Biochemist: The target is a GFA family protein from Pseudoroseicyclus tamaricis: MGEAPALEGRCICGGAGWWLAERPQDATTCNCTFCRRFGVMMAYAEDGPGGTITGETRLYLWGPRAIALHLCPTCGSYLGWTEVARGGPRRFAANLRLALDPDSVADIPVQPFEGLVSFEDLPKRGQCLADLWA

The starting antibody Fv, numbered sequentially along each chain, is: VH: EVQLVESGGGLVQPGGSLRLSCAASGFTLSEYVIHWVRQAPGKGLEWVASIFLGMSYRSYADSVKGRFTISADTSKNTAYLQMNSLRAEDTAVYYCARFYEDEEYGESKGAFEYWGQGTLVTVSS VL: DIQMTQSPSSLSASVGDRVTITCRASQSVEYGEVAWYQQKPGKAPKLLIYSDDKLQSGVPSRFSGSRSGTDFTLTISSLQPEDFATYYCQQEGDDVTYTFGQGTKVELK

Predicted starting complex, target first:
């Protein structure tokens, strides 16, 4: 990477993290089984140029096996996922709840997503991440 | 007992639409990846689409992207394949199938363990 | 996407013969696994082998699978009368698609 990252994240114990080259324009929340159970707020980027997951993580391939979920083996924090794909650009997702400086992501708008039935964006509710911290 | 029962096949003209159903029993549909696989008469198997509600996942074969939509209704434990802009080459028996899952940890094994008996779609003028 | 090239497209064999069917993937797939299916006329496919070489419950031990790089093999050690059918390989992938080989029809000589 040629520049300092715009955002960094770190798990509770510090053994794993992520970085993003650019500040995301919004954060996805989703009601699918995984996202609901983990309470995730996701930002997406191209794996490599846009950022990646760092440190040692335990991988979990669930469902269609199209993505690998990254969990810290020490503290259990959910870092995000990397796409398991052949050829072309691969995406990764960062869990913004792990942002090293929570104020740096606090005003990012929330984009709700309906992940069980319609698989579509829901209308924005005018919320940002800080509205969901507490 | 795990069962998948397809329905909704029939004769339709080119450019028409048809909706297939896959009624699941013996398991909770939203916990497994559900697939549609088709087989043209006298031909091999072709994967068409997949859905996994557990991770908001849908995927389509290139041959059907933009024309077919896979969906599910958890209250009816049923998956659907909406087929629009049908063409003669869409004529096939359509199977729904379920992925194999590891009983101990729920990891997928990438294989179609259970299949329905299929429903025939004929696209002909 | 990957392509699965299956060979032969058909073969004739006698009861008791050793039968070998191969699939070649066009490229290596991260975490990719191959499955094998048997299909008889008018019936849905039946899973035989998953994860390259694991035998599905209820499938006779004369069926086996193996991998060498991007080459995958299904072997029937001693063909039985009920084994005359069409066989398909399938690569599950780390992409958004799943690909079947074109099939191998095993016929009685």
């Amino acid at each position: 990477m040629g520049e300092a990252p715009a955002l960094e994240g770190r798990c509770i114990c510090g053994g794993a993290g992520w970085w993003l080259a650019e500040r995301p324009q919004d954060a996805t929340t989703c009601n699918c089984t995984f996202c609901r159970r983990f309470g995730v707020m996701m930002a997406y980027a191209e794996d490599g140029p846009g950022g990646t997951i760092t440190g040692e993580t335990r991988l979990y391939l669930w469902g269609p096996r199209a993505i690998a979920l990254h969990l810290c083996p020490t503290c259990g924090s959910y870092l995000g996922w990397t796409e398991v794909a052949r050829g072309g650009p691969r995406r990764f997702a960062a869990n913004l709840r792990l942002a090293l400086d929570p104020d740096s992501v606090a005003d990012i708008p929330v984009q709700p997503f309906e992940g069980l039935v319609s698989f579509e964006d829901l209308p924005k509710r005018g919320q940002c991440l800080a509205d969901l911290w507490a | 007992e795990v069962q998948l029962v397809e329905s909704g096949g029939g004769l339709v003209q080119p450019g028409g639409s048809l909706r297939l159903s896959c009624a699941a029993s013996g398991f909770t549909l939203s916990e497994y990846v559900i697939h549609w696989v088709r087989q043209a008469p006298g031909k091999g198997l072709e994967w068409v689409a997949s859905i996994f509600l557990g991770m908001s996942y849908r995927s389509y074969a290139d041959s059907v992207k933009g024309r077919f939509t896979i969906s599910a209704d958890t209250s009816k434990n049923t998956a659907y394949l909406q087929m629009n802009s049908l063409r003669a080459e869409d004529t096939a028996v359509y199977y729904c199938a379920r992925f194999y899952e590891d009983e101990e940890y729920g990891e997928s094994k990438g294989a179609f363990e259970y299949w329905g008996q299929g429903t025939l779609v004929t696209v002909s003028s | 996407d990957i392509q699965m090239t299956q060979s032969p497209s058909s073969l004739s064999a006698s009861v008791g013969d050793r039968v070998t069917i191969t699939c070649r993937a066009s490229q290596s797939v991260e975490y990719g696994e191959v499955a094998w299916y048997q299909q008889k006329p008018g019936k849905a496919p039946k899973l035989l082998i998953y994860s390259d070489d694991k035998l599905q419950s209820g499938v006779p031990s004369r069926f086996s699978g193996s991998r060498s790089g991007t080459d995958f093999t299904l072997t029937i050690s001693s063909l039985q009368p009920e084994d005359f059918a069409t066989y398909y390989c399938q690569q599950e992938g780390d992409d958004v698609t799943y690909t079947f080989g074109q099939g191998t029809k095993v016929e009685l000589k």

Structural biologist: All structures and effects discussed here are a model's predictions, plausible but unverified by measurement.

Biochemist: Is the heavy-chain Leu53→Phe + Ser56→Arg mutant a stronger binder than the starting sequence?

Structural biologist: No, it is predicted to be weaker. Originally, Leu53 rests against target Leu116 and Phe119, while Ser56 fits against target Phe113, Gly115 and Phe119, hydrogen-bonding to the Gly115 backbone. Larger side chains may crowd this patch, but the mutant cannot be placed reliably.

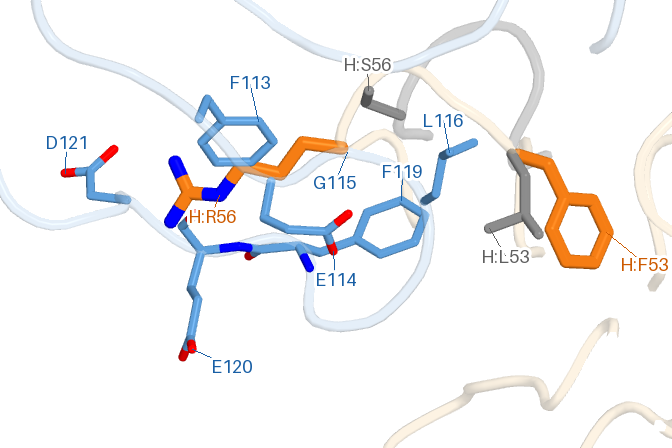
Heavy-chain Leu53→Phe + Ser56→Arg is overlaid on the earlier pose, with old side chains gray, new ones orange, and target residues, including Phe113, Leu116 and Phe119, blue. These views use one predicted model apiece and draw its polar contacts as dashes; the text counts only contacts that most of the models share.

Biochemist: Does heavy-chain Glu101→Tyr + light-chain Val96→Gly bind more tightly or more loosely?

Structural biologist: More tightly, by prediction, and it becomes the parent sequence. Glu101 grazes target Trp62, and tyrosine also brushes Tyr60. Gly96 just reaches target Ala66, where valine has no lasting contact. Heavy-chain Tyr105 and Glu107 lose contacts with target Tyr60, so the contacts do not readily explain the gain.

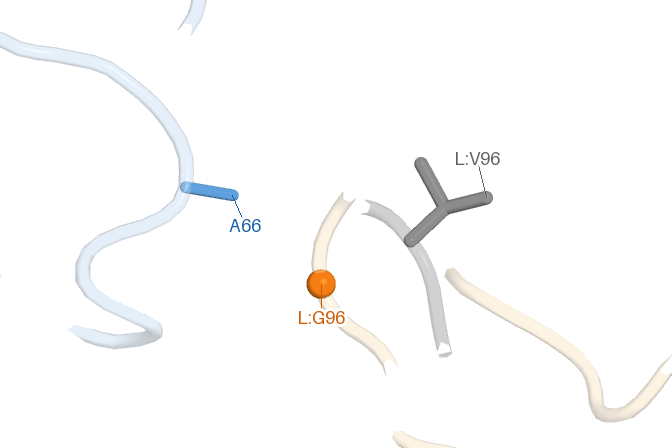
Light-chain Val96→Gly is shown with target Ala66.

Biochemist: Say we introduce light-chain Glu33→Asp + Asp94→Tyr. Gain, loss or no real change?

Structural biologist: A large predicted loss. In the parent sequence, Glu33 skims target Arg65, and Asp94 lies against target Ala85 and Arg86. Shortening one acid and removing another may suit these arginines poorly, though the mutant's pose is too uncertain to tell.

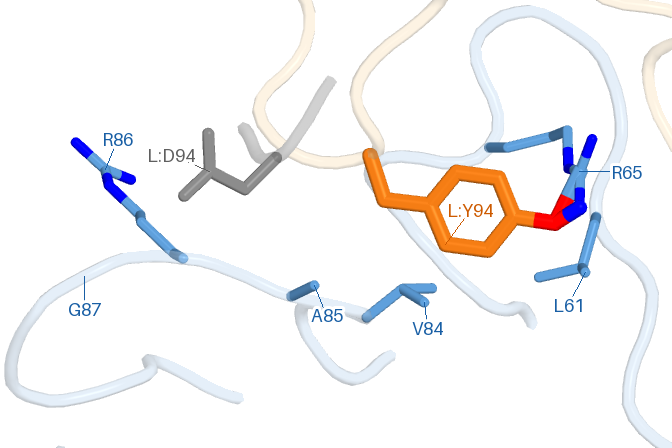
Light-chain Asp94→Tyr is shown with target Arg65, Val84, Ala85 and Arg86.

Biochemist: Is heavy-chain Ser108→Gln worth pursuing?

Structural biologist: Yes, it is predicted to bind far better and becomes the parent sequence. Serine hydrogen-bonds with target Gly63 and Arg65; glutamine instead pairs backbone to backbone with target Trp62. Heavy-chain Glu107 gains packing against target Tyr60 and Leu61, and heavy-chain Tyr57 against target Ile67, although heavy-chain Phe99 leaves target Pro64. The benefit probably comes from reseating the loop.

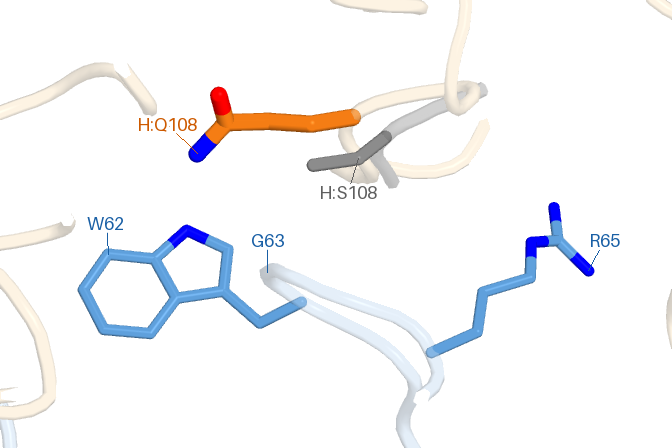
Heavy-chain Ser108→Gln is shown with target Trp62, Gly63 and Arg65.

Biochemist: Were the binder to carry heavy-chain Ser30→Thr + Phe52→Leu, how would it fare?

Structural biologist: Likely far worse than the parent sequence. Position 30 stays peripheral, brushing target Thr33 and now Leu116. Phe52 covers target Trp62, Gly63 and Pro64, whereas leucine holds only Trp62. A flat ring may cover this turn better, though the pair does not separate the two mutations.

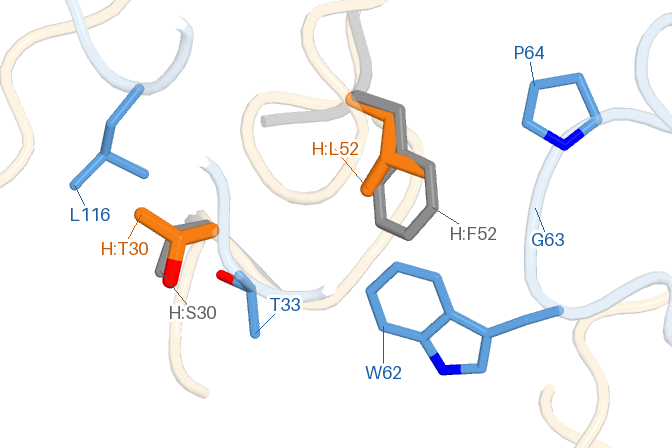
Heavy-chain Ser30→Thr + Phe52→Leu is shown with target Thr33, Trp62, Gly63 and Pro64.

Biochemist: Is heavy-chain Ser56→Ala a stronger binder than the parent sequence?

Structural biologist: No, it is predicted to be about equivalent, so the parent sequence stays. Both residues nestle against target Cys32 and Gly115. Alanine gives up the hydrogen bond to the Gly115 backbone, suggesting that the hydroxyl adds little.

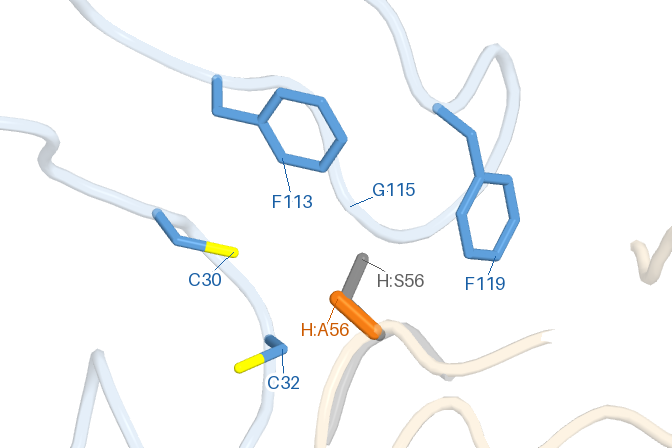
Heavy-chain Ser56→Ala is shown with target Cys32, Phe113 and Gly115.

Biochemist: Would heavy-chain Glu107→Gln + Lys109→Trp tighten or loosen binding?

Structural biologist: Loosen it, in the model. Tryptophan removes a positive charge near target Arg65 but hardly touches that residue. Position 107 keeps target Tyr60 and loses Leu61. Light-chain Glu30 also loses its salt bridge to target Arg86, and light-chain Asp94 its hold on target Ala85. These losses may outweigh any relief from repulsion.

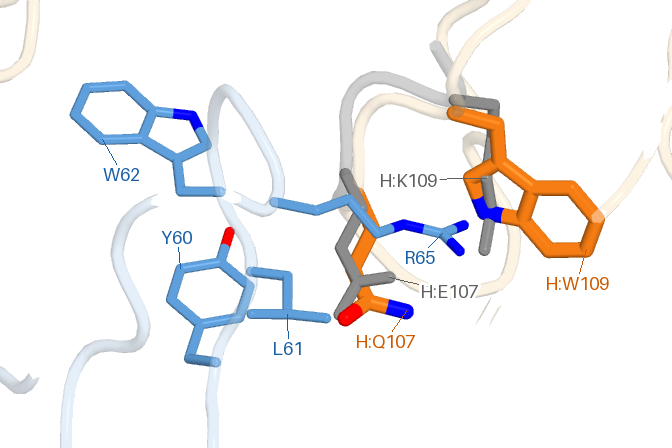
Heavy-chain Glu107→Gln + Lys109→Trp is shown with target Tyr60, Leu61 and Arg65.

Biochemist: Suppose we make heavy-chain Ser56→Ala + Phe99→Asp. Gain, loss or no real change?

Structural biologist: A predicted gain, and both carry forward. Ala56 again keeps its packing without the hydrogen bond. Since that mutation alone is neutral, Asp99 appears responsible, yet neither it nor Phe99 steadily touches the target. The effect may be indirect, through loop shape: heavy-chain Gln108 gains contact with target Gly63, while light-chain Tyr31 leaves target Arg65.

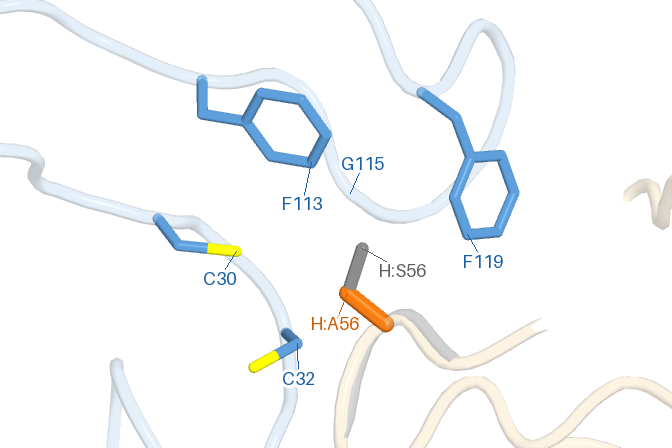
Heavy-chain Ser56→Ala is shown with target Cys32, Gly115 and Phe119.

Biochemist: Is heavy-chain Gln108→Ser + light-chain Glu92→Gly worth taking further?

Structural biologist: No, predicted binding is far worse. Serine bonds to the target's Gly63 backbone but loses the backbone pairing with Trp62. Glycine removes the Glu92 side chain that lies along target Arg65 and bonds to its backbone, leaving a bond from the binder's main chain. Contacts with target Leu61, Ile67 and Arg86 are lost elsewhere. This fits glutamine's earlier advantage, though both mutations may contribute.

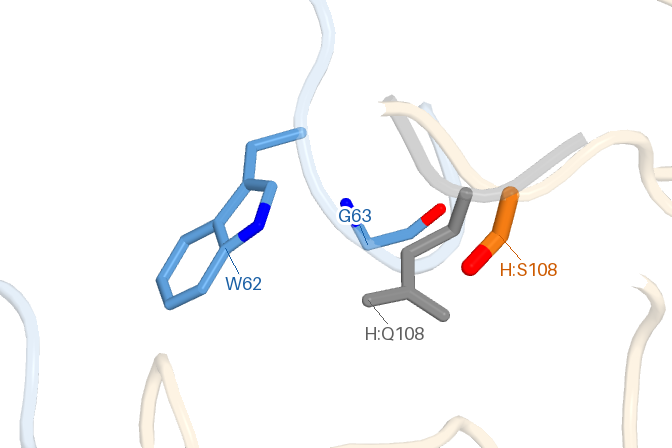
Heavy-chain Gln108→Ser is shown with target Trp62 and Gly63.

Biochemist: How would heavy-chain Gly106→Lys + light-chain Tyr98→His fare?

Structural biologist: Likely on par with the parent sequence, which is retained. Position 106 bonds to target Tyr60 through its backbone, which lysine can also do. His98 loses tyrosine's faint touch on target Pro64, and heavy-chain Val33 also leaves that proline, apparently at little net cost.

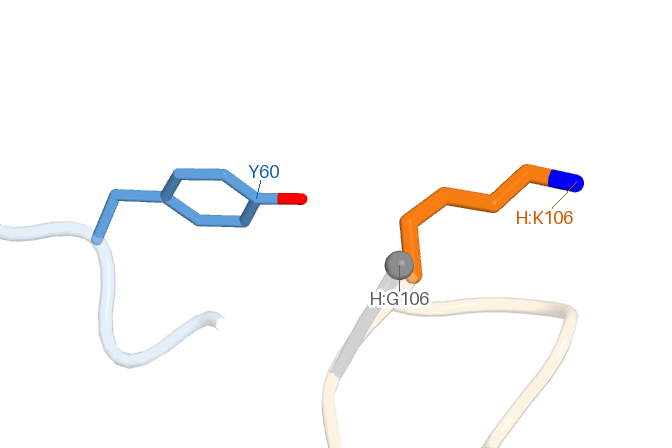
Heavy-chain Gly106→Lys is shown with target Tyr60.

Biochemist: Does heavy-chain Ala56→Tyr make a stronger binder?

Structural biologist: No, a far weaker one, by prediction. Tyrosine keeps target Cys32 but trades Gly115 for Phe113 and Phe119. Meanwhile, heavy-chain Gly54 and Gln108 lose backbone hydrogen bonds to target Thr33 and Arg65, respectively. The ring probably gains its aromatic neighbours by pushing the loops out of place.

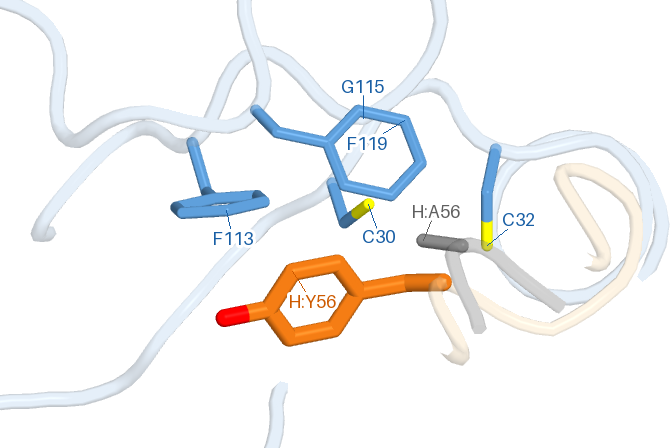
Heavy-chain Ala56→Tyr is shown with target Cys32, Phe113, Gly115 and Phe119.

Biochemist: Does heavy-chain Phe52→Leu alone bind more tightly or more loosely than the parent sequence?

Structural biologist: Far more loosely, in the prediction. Leucine reaches target Trp62 and Pro64 but misses Gly63, and light-chain Tyr31 loses target Val84. A new salt bridge from heavy-chain Glu31 to target Arg37 does not compensate. Glycine leaves the target's backbone exposed, and a broad aromatic face seems to cover it better than a branched side chain.

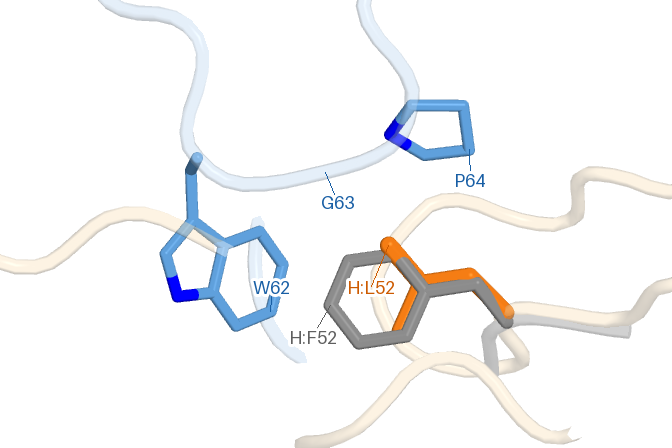
Heavy-chain Phe52→Leu is shown with target Trp62, Gly63 and Pro64.

Biochemist: Say we put in light-chain Gly93→Phe + Gly96→Gln. Gain, loss or no real change?

Structural biologist: A large computed loss. Position 93 loses its slight contact with target Arg65, while Gln96 presses more fully on target Ala66. Light-chain Glu92 swaps its bond to the target's Arg65 backbone for a salt bridge, and heavy-chain Gln108 loses its pairing with target Trp62. One or both glycines may allow a close fit that bulk disrupts.

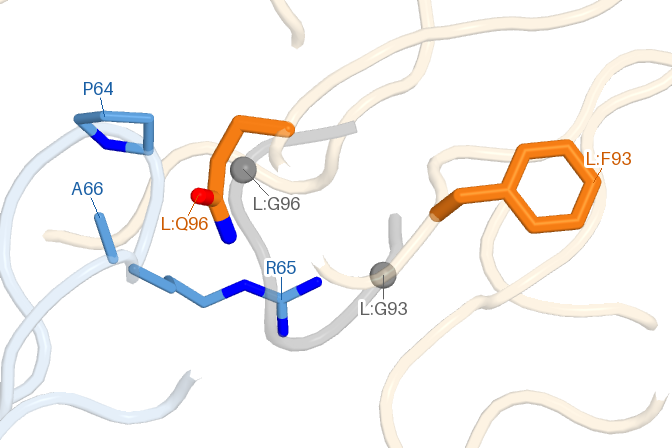
Light-chain Gly93→Phe + Gly96→Gln is shown with target Pro64, Arg65 and Ala66.

Biochemist: Is light-chain Asp95→Leu worth pursuing?

Structural biologist: No, it is expected to bind far worse. Aspartate only skims target Ala66 and Ala85, whereas leucine settles against Ala85 and Arg86. However, light-chain Glu92 loses its grip on target Arg65, and light-chain Asp94 leaves target Val84. The new packing seems to displace more useful contacts.

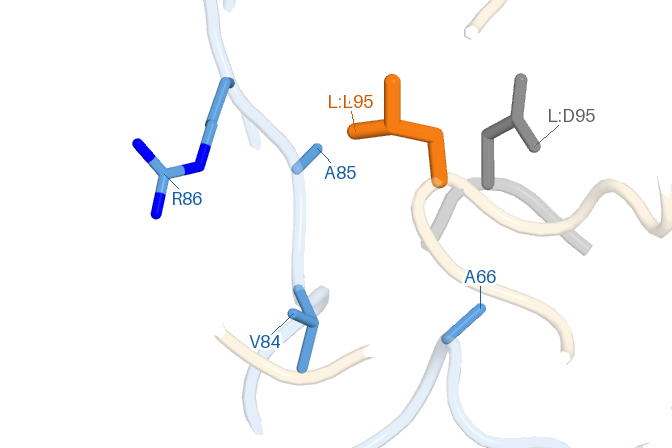
Light-chain Asp95→Leu is shown with target Ala66, Val84, Ala85 and Arg86.

Biochemist: Which design comes out best overall?

Structural biologist: The one carrying heavy-chain Ser56→Ala + Phe99→Asp + Glu101→Tyr + Ser108→Gln and light-chain Val96→Gly. It has a confidently modelled interface and is predicted to bind far better than the start: VH: EVQLVESGGGLVQPGGSLRLSCAASGFTLSEYVIHWVRQAPGKGLEWVASIFLGMAYRSYADSVKGRFTISADTSKNTAYLQMNSLRAEDTAVYYCARDYYDEEYGEQKGAFEYWGQGTLVTVSS VL: DIQMTQSPSSLSASVGDRVTITCRASQSVEYGEVAWYQQKPGKAPKLLIYSDDKLQSGVPSRFSGSRSGTDFTLTISSLQPEDFATYYCQQEGDDGTYTFGQGTKVELK

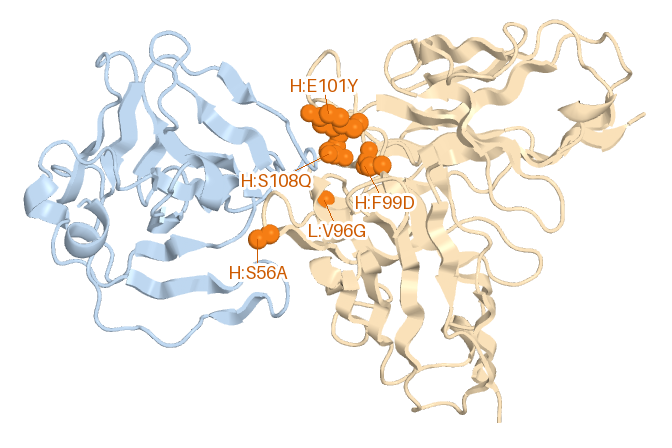
The final complex shows the target in pale blue, the binder in pale orange and the changed side chains as orange spheres.

Biochemist: What does this target want from a binder?

Structural biologist: The predictions favor a close fit along target Tyr60 to Ile67. On the heavy chain, that means aromatic Phe52 over the turn, hydrophobic packing from Met55 and Tyr57, and glutamine at 108 with its backbone paired to the target. Heavy-chain Gly54 bonds to the backbone of target Thr33 and Phe34, heavy-chain Leu53 meets target Leu116 and Phe119, and nearby position 56 does best small. Aspartate is favored at heavy-chain 99 despite lacking steady contact.

On the light chain, the favored design keeps acidic Glu92 against target Arg65, Glu30 paired with target Arg86, and Asp94 beside target Val84 and Ala85, with glycines at 93 and 96. The predictions argue against leucine at heavy-chain 52 or light-chain 95, bulk at heavy-chain 56, and extra packing that costs the surrounding backbone hydrogen bonds.